Fitting a small helical binder to a cupin domain

How can a small protein grip a site built largely from loops rich in proline and glycine? Such a surface mixes nonpolar rings with exposed backbone, so a partner has to cover the one without leaving the polar groups of the other unsatisfied. The target here is a cupin type-2 domain-containing protein, and the binder is a 69-residue minibinder.

Target sequence: MTEEAKTSEPQPRPAVSVIGPGDGETIVLGPTRMRVLEDGSHTGHRLAIAESVLAPHTQGPPQHRHARHDEGFYVLSGTVRFTVGDENYDAVTGTLVMVPPGTPHTFANPTDQPAVMLSTFTPDLYVQYFRDLQEVLAGGRPMTPQANIDAMSRYATEPATDPA

Starting binder: MTEEELEEYLERLAEKQIRELREMFENGEDAQALRNFNSWKLWLVALYPDSGRYIRMVFEAYRELRRER

Co-folded model of the target and the binder:
Amino acid sequence: MTEEAKTSEPQPRPAVSVIGPGDGETIVLGPTRMRVLEDGSHTGHRLAIAESVLAPHTQGPPQHRHARHDEGFYVLSGTVRFTVGDENYDAVTGTLVMVPPGTPHTFANPTDQPAVMLSTFTPDLYVQYFRDLQEVLAGGRPMTPQANIDAMSRYATEPATDPA
Amino acid sequence: MTEEELEEYLERLAEKQIRELREMFENGEDAQALRNFNSWKLWLVALYPDSGRYIRMVFEAYRELRRER
């Protein structure tokens, strides 16, 4: 009676998710504090969204690339410098930088003012990588560079090497 | 990525960071250089936690640059 079981437990409609300015899970990765606005659970894992605050004169991660997702960056306040391979772009408030799969990139705030940017991930794979990394570090377990590269690979992420 | 390729990559990152810190000190940006180094260090720890030798290399260069001030 598979049809009766389906009808007796109707599929839930996706709920509207509302995250206020003081809400959302906080993830700390390196010097960056991220506020997770959508981890993908409300979008069928099609989209995740986070907000990041970049203090003045801070760097982002070493350049990296993602094999399976597009990553968007929308500058909400201040200026963010994006580096794509050998090219720099100073993105002022209101600028969108869309990074397709396979493209090496990073960001920084070299200015005297804080910057705020919104990040989008399609699909949502990358937010779970941050959680996994934070959990390992909180557990106090040693992590070798190879183990971190293996963890990055599980989420379609690798360092952007500059091979000769 | 081989272990050798990773070590070469991390070494290039460290060398680049030293050049950036040198430039900041030459421009009189001492407080900015400290914030820049600390952010770099935090990213390396988060992404490459067993690479302490490269963090030490850059920190030693930072101390030398600061002393020359």
């Amino acid at each position: 009676m598979t049809e009766e079981a389906k009808t007796s437990e109707p599929q839930p409609r996706p709920a509207v998710s509302v995250i206020g300015p003081g809400d959302g899970e906080t993830i700390v990765l390196g010097p960056t504090r991220m506020r997770v606005l959508e981890d993908g659970s409300h979008t069928g894992h099609r989209l995740a969204i986070a907000e990041s605050v970049l203090a003045p004169h801070t760097q982002g991660p070493p350049q990296h690339r993602h094999a399976r997702h597009d990553e968007g960056f929308y500058v909400l306040s201040g200026t963010v410098r994006f580096t794509v391979g050998d090219e720099n772009y100073d993105a002022v408030t209101g600028t969108l930088v869309m990074v397709p799969p396979g493209t090496p990139h990073t960001f920084a705030n070299p200015t005297d003012q804080p910057a705020v940017m919104l990040s989008t991930f399609t699909p949502d794979l990358y937010v779970q990588y941050f959680r996994d990394l934070q959990e390992v570090l909180a557990g106090g377990r040693p992590m070798t560079p190879q183990a971190n590269i293996d963890a990055m690979s599980r989420y379609a992420t690798e360092p952007a090497t500059d091979p000769a | 990525m081989t272990e050798e390729e990773l070590e070469e990559y991390l070494e290039r990152l460290a060398e680049k960071q030293i050049r950036e810190l040198r430039e900041m000190f030459e421009n009189g940006e001492d407080a900015q250089a400290l914030r820049n180094f600390n952010s770099w260090k935090l990213w390396l720890v988060a992404l490459y936690p067993d690479s302490g030798r490269y963090i030490r290399m850059v920190f030693e260069a930072y101390r030398e640059l600061r002393r020359e001030r």

All structures and effects described here come from computation, and none has been measured in an experiment. Each step mutates the parent, meaning the best binder so far, and is compared with it.

Q: What does Leu42Phe do in the binder's second helix?

A: Leu42 rests against the target's Gly30 and Pro31. The mutant ranks higher and becomes the parent. Phe42 keeps these partners and also reaches target Leu29 and Leu137, although binder Trp43 loses touch with Pro31. The larger ring probably covers this nonpolar patch more fully.

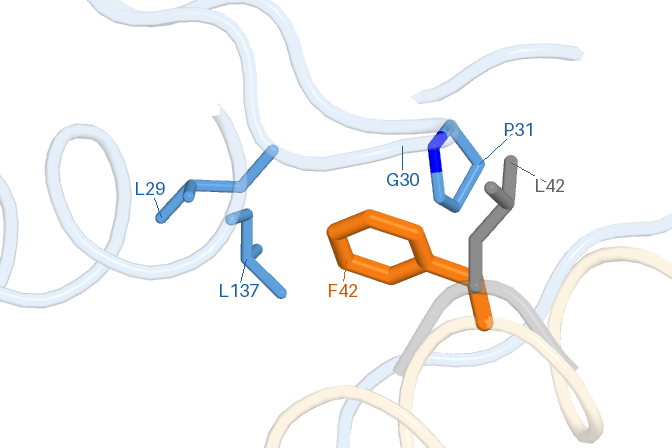
Leu42Phe beside target Leu29, Gly30, Pro31 and Leu137, with the old side chain gray, the new one orange and target residues blue. Each close-up shows one of several predicted models, with close polar atoms joined by dashes; a bond that most other predictions lack is treated as absent in the text.

Q: How does Gln32Ala/Tyr48Phe fare?

A: Gln32, in the second helix, lies against target His57, while Tyr48, in the following loop, only grazes target Pro62, Asn148 and Pro159. Predicted binding is stronger, and both mutations are carried forward. Ala32 still meets His57, and Phe48 settles against Pro159. Shedding the hydroxyl may help the ring sit among prolines, but either mutation could account for the gain.

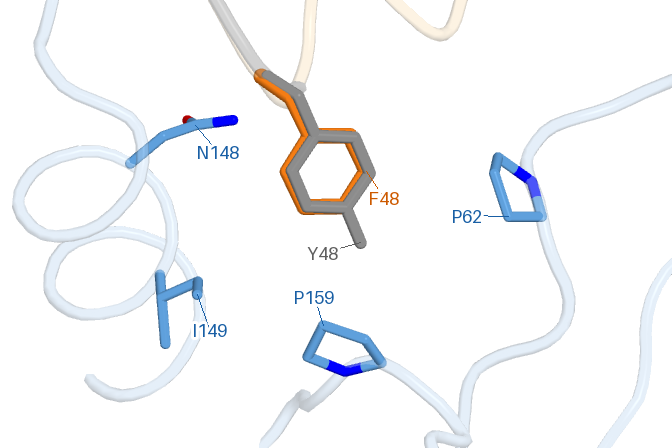
Tyr48Phe with target Pro62, Asn148, Ile149 and Pro159.

Q: What comes of Arg12Phe/Pro49Glu?

A: Arg12, in the first helix, hydrogen bonds to the backbone of target Thr161. Pro49, in the loop, touches the target from Pro142 to Pro145 and at Asn148. The pair ranks lower and is dropped. Phe12 trades the hydrogen bond for contact with target Pro163, and Glu49 no longer reaches Pro142 or Asn148. Losing proline's snug fit and rigidity is one possible cause.

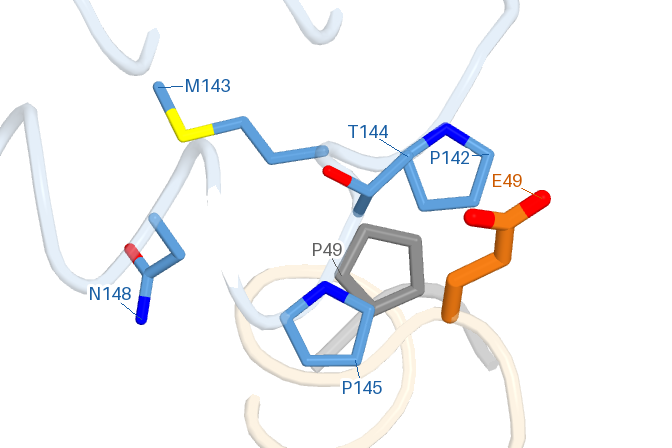
Pro49Glu with target Pro142, Met143, Thr144, Pro145 and Asn148.

Q: And Tyr9His, in the first helix?

A: Tyr9 leans on target Pro159 and Thr161. With histidine, predicted binding is weaker, so tyrosine stays. His9 merely brushes that stretch, and binder Arg12 loses its hydrogen bond to Thr161. The smaller, more polar ring seems unable to cover the same surface.

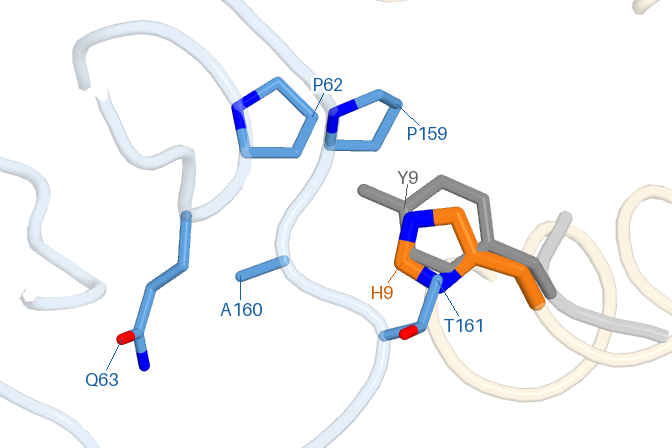
Tyr9His near target Pro159, Ala160 and Thr161.

Q: What happens with Phe48Ala?

A: The parent's Phe48 sits against target Pro159. This mutant ranks far lower and is discarded. Ala48 loses Pro159 and only skims target Asn148. Since nothing else is mutated, the ring appears to be an important anchor, filling space that a methyl group cannot.

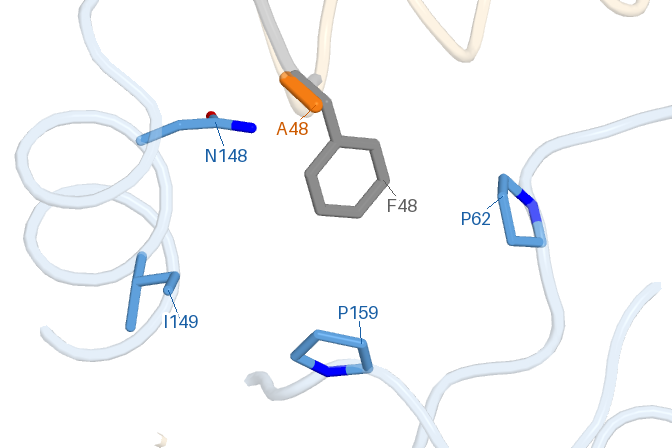
Phe48Ala amid target Pro62, Asn148, Ile149 and Pro159.

Q: What follows from Glu20Asp/Asp50Glu?

A: Glu20, in the first helix, has only a glancing contact with target Gln59, and Asp50, in the loop, touches target Pro145. The ranking is essentially unchanged, and the parent stands. Asp20 has no lasting partner, while Glu50 still meets Pro145. Both swaps preserve charge and alter little contact, which may explain the tie.

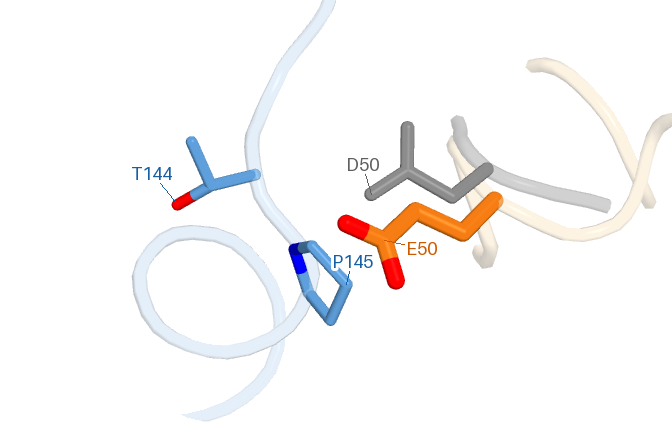
Asp50Glu beside target Thr144 and Pro145.

Q: How does the binder respond to Ser39Gln/Phe48Asn?

A: Ser39, in the second helix, nestles against target Pro31 and Thr58 and hydrogen bonds to the backbone of target Gln59. Phe48 covers target Pro159. Predicted binding is far weaker, and neither mutation is kept. The binder cannot be placed reliably, so there are no new contacts to read. Glutamine may crowd the serine's niche, and asparagine removes a ring already seen to matter.

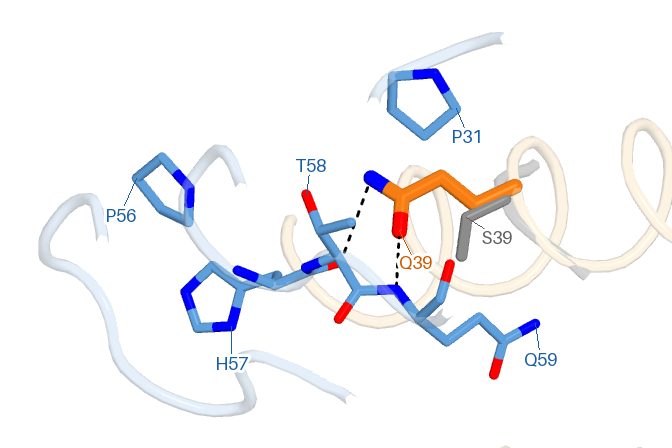
Ser39Gln with target Pro31, His57, Thr58 and Gln59.

Q: What is the effect of Arg12Ala?

A: Arg12 donates a hydrogen bond to the backbone of target Thr161. The mutant ranks about level with the parent, which remains in place. Ala12 makes no persistent contact, and binder Met1 also leaves Thr161. The arginine's bond thus seems to add little, perhaps because water can replace it.

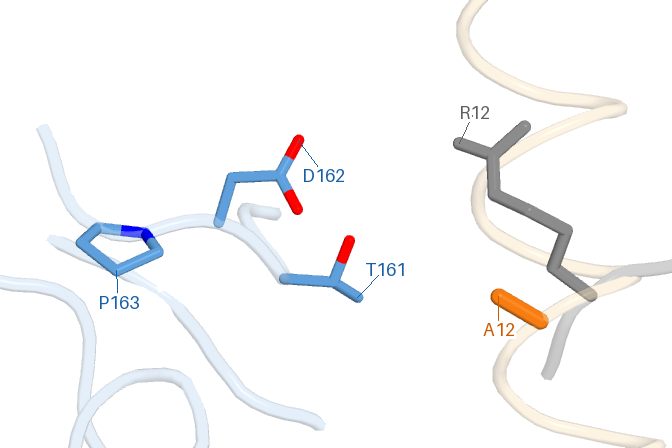
Arg12Ala near target Thr161, Asp162 and Pro163.

Q: Where does Met1Gln/Ala46Val lead?

A: Met1, at the binder's tip, touches target Thr161. Ala46, late in the second helix, contacts target Leu137 and hydrogen bonds through its backbone to target Asn148. The design ranks lower and is set aside. Gln1 hardly reaches Thr161, and Val46 adds target Leu133 but loses the Asn148 bond. Valine branches close to the backbone and may disturb the helix end, though Gln1 could share the blame.

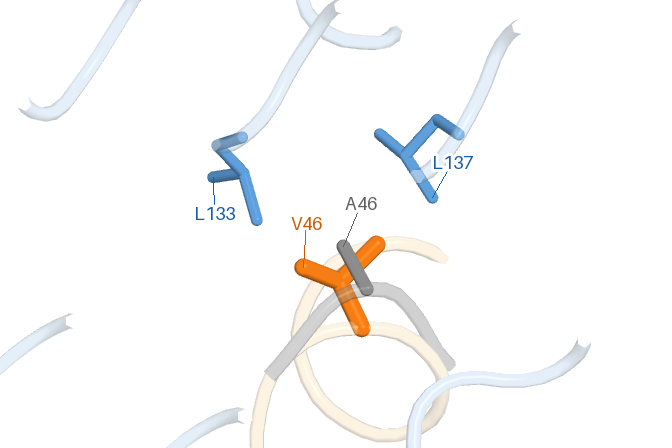
Ala46Val facing target Leu133 and Leu137.

Q: What about Trp40Lys/Leu47Thr, both in the second helix?

A: Trp40 lies over target Gln59, and the backbone of Leu47 hydrogen bonds to target Asn148. Predicted binding weakens, so the parent is retained. Lys40 adds a hydrogen bond to Gln59, and Thr47 keeps the Asn148 bond while touching target Pro62. Elsewhere, binder Asn36 gains a bond to the backbone of target His57, but it and binder Gln17 lose their bonds to Gln59, and binder Arg35 leaves His57. The new polar contacts apparently do not repay these losses and the smaller nonpolar surface.

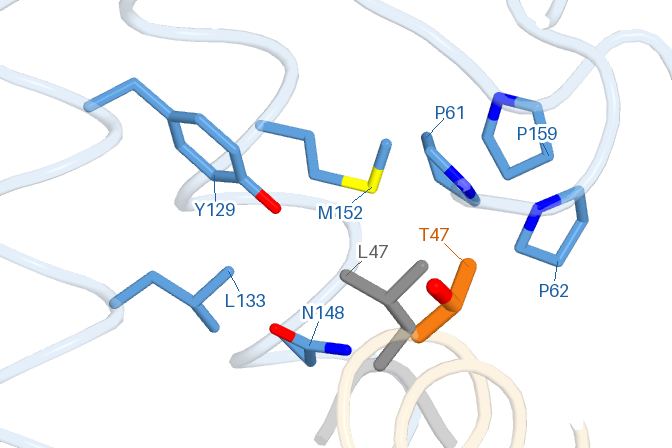
Leu47Thr with target Pro61, Pro62, Asn148 and Met152.

Q: How does Ser39Ala/Asp50Val turn out?

A: Ser39 touches target Pro31 and Thr58 and bonds to the Gln59 backbone, while Asp50 meets target Pro145. The result ranks far lower and is rejected. Ala39 keeps Pro31 and Thr58 but has no hydroxyl for the hydrogen bond. Val50 touches target Thr144 and Pro145, and several other contacts shift. The missing bond is a plausible cause, although valine in the loop may also be costly.

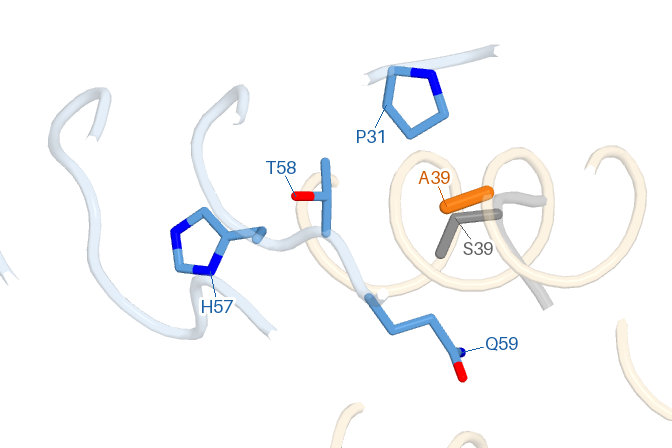
Ser39Ala with target Pro31, Thr58 and Gln59.

Q: What does Ala31Glu/Met57Glu change?

A: Neither Ala31, in the binder's second helix, nor Met57, in its third, has a regular target partner. Predicted binding is much the same, and the mutations are not adopted. Both glutamates stay clear of the target, which probably explains the tolerance. Binder Met1 loses its contact with target Thr161 at no evident cost.

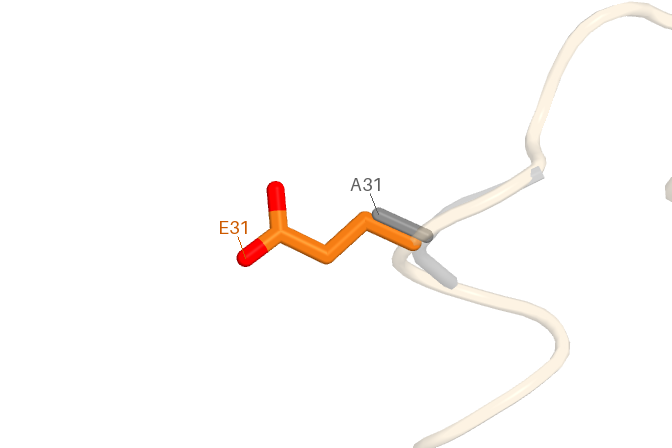
Ala31Glu, with no target residue close enough to be drawn.

Q: What results from Leu6Glu/Ser39Gln?

A: Leu6, in the first helix, rests on target Pro145, and Ser39 sits by target Pro31, Thr58 and Gln59. The ranking falls steeply, and the parent is kept. Once more the model finds no dependable placement. Both designs with Gln39 behave this way, suggesting limited room there, but each has a second mutation, here a charge replacing a nonpolar contact.

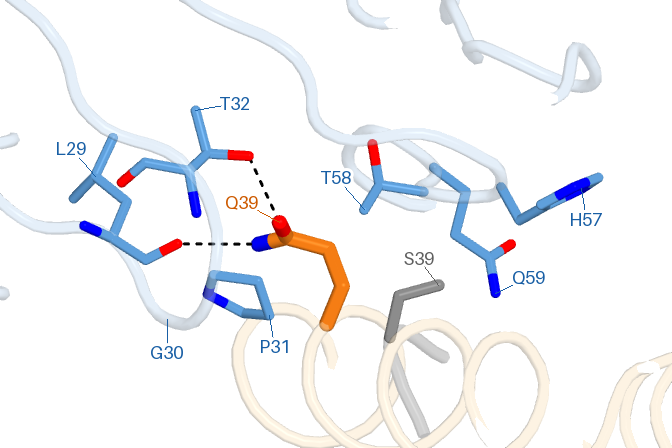
Ser39Gln surrounded by target Gly30, Pro31, Thr58 and Gln59.

Q: How does Phe48Asn/Asp50Gln compare?

A: In the parent's loop, Phe48 contacts target Pro159 and Asp50 contacts target Pro145. Predicted binding is much weaker, and the pair goes no further. Gln50 holds on to Pro145, whereas Asn48 loses Pro159 and just grazes target Asn148. The resemblance to Phe48Ala points to the missing ring, though Gln50 may contribute.

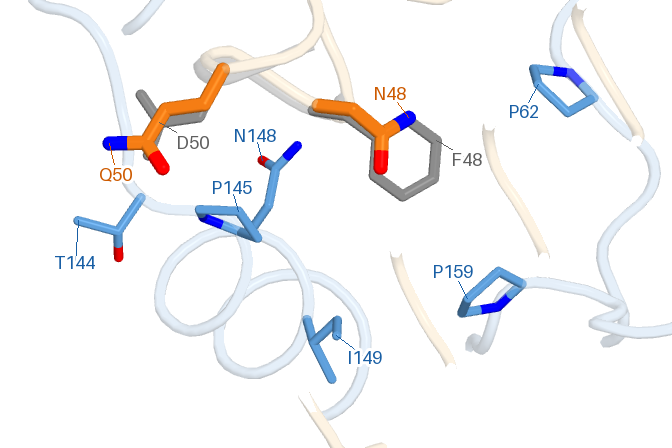
Phe48Asn/Asp50Gln with target Pro62, Pro145, Asn148 and Pro159.

Q: What does Lys16Phe/Ala46Leu bring?

A: Lys16, in the first helix, has no consistent target contact. Ala46 touches target Leu137 and bonds through its backbone to target Asn148. This design ranks higher and becomes the parent. Phe16 lies against target Thr83 and Asp86, while Leu46, unlike valine, preserves the Asn148 bond, though it loses the Leu137 contact.

Other contacts rearrange too. Binder Tyr9 gains a hydrogen bond to the backbone of target Gln63, and binder Met1 moves to target Ile149 and Pro159. Binder Arg12 loses its backbone partner at Thr161, and binder Leu13 leaves target Pro62. The surface newly covered by Phe16 may help, but the two mutations cannot be separated.

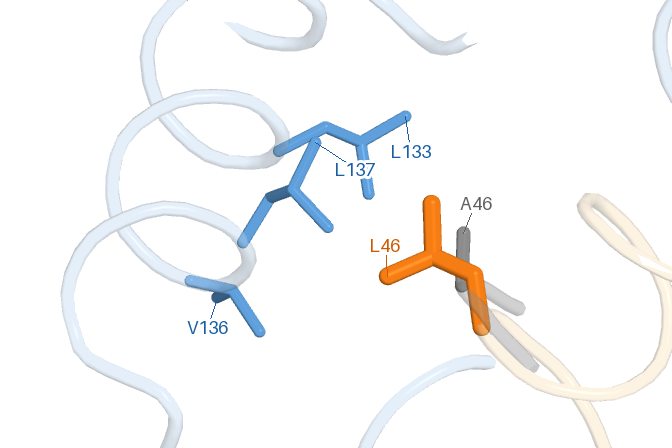
Ala46Leu near target Leu133, Val136 and Leu137.

Q: What is the outcome of Glu20Thr/Trp43Tyr?

A: In this parent, Glu20 forms a salt bridge with target Arg81 and a hydrogen bond with target Asn88. Trp43, in the second helix, covers target Leu29 and Gly60 through Pro62 and bonds to the Gln59 backbone. The ranking hardly moves, so the parent stays. Thr20 only brushes Gln59. Tyr43 still covers Gly60 through Pro62, adds target Pro31 and bonds to the Leu29 backbone instead, while binder Met24 gains target His57. Tyrosine seems a workable substitute, and the salt bridge either adds little or has its loss offset.

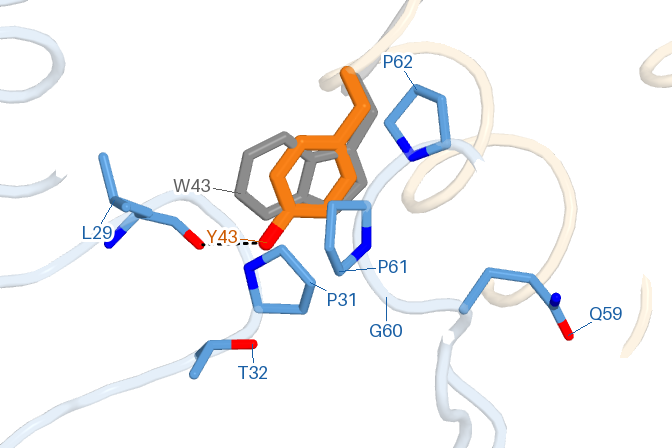
Trp43Tyr with target Leu29, Pro31, Gln59, Gly60, Pro61 and Pro62.

The best design overall carries Lys16Phe/Gln32Ala/Leu42Phe/Ala46Leu/Tyr48Phe. It ranks far higher than the start, and its interface is predicted with confidence.

Final binder: MTEEELEEYLERLAEFQIRELREMFENGEDAAALRNFNSWKFWLVLLFPDSGRYIRMVFEAYRELRRER

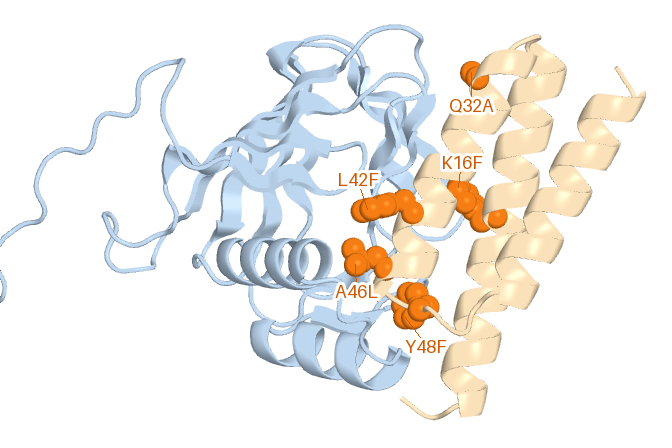
The final complex, with the target pale blue, the binder pale orange and the side chains that differ from the start as orange spheres.

Q: What does this target want from a binder?

A: The predictions favor aromatic rings against its proline-rich loops. Single mutations support phenylalanine at binder position 42, between target Pro31 and Leu137, and both Phe48 and Tyr9 against target Pro159. Position 43 appears to suit an aromatic that can also hydrogen bond to target backbone.

Paired mutations give less certain support to a small hydroxyl at binder position 39, aimed at the target's Gln59 backbone, and to keeping Trp40, Leu47 and Pro49. Phe16, Ala32 and Leu46 arrive in favorable pairs, and the backbone bonds from binder positions 46 and 47 to target Asn148 look worth preserving. Binder positions 12, 20, 31 and 57 seem more forgiving.

The predictions argue against small or polar replacements at binder position 48 and histidine at 9. More tentatively, they disfavor glutamine or alanine at 39 and valine at 46.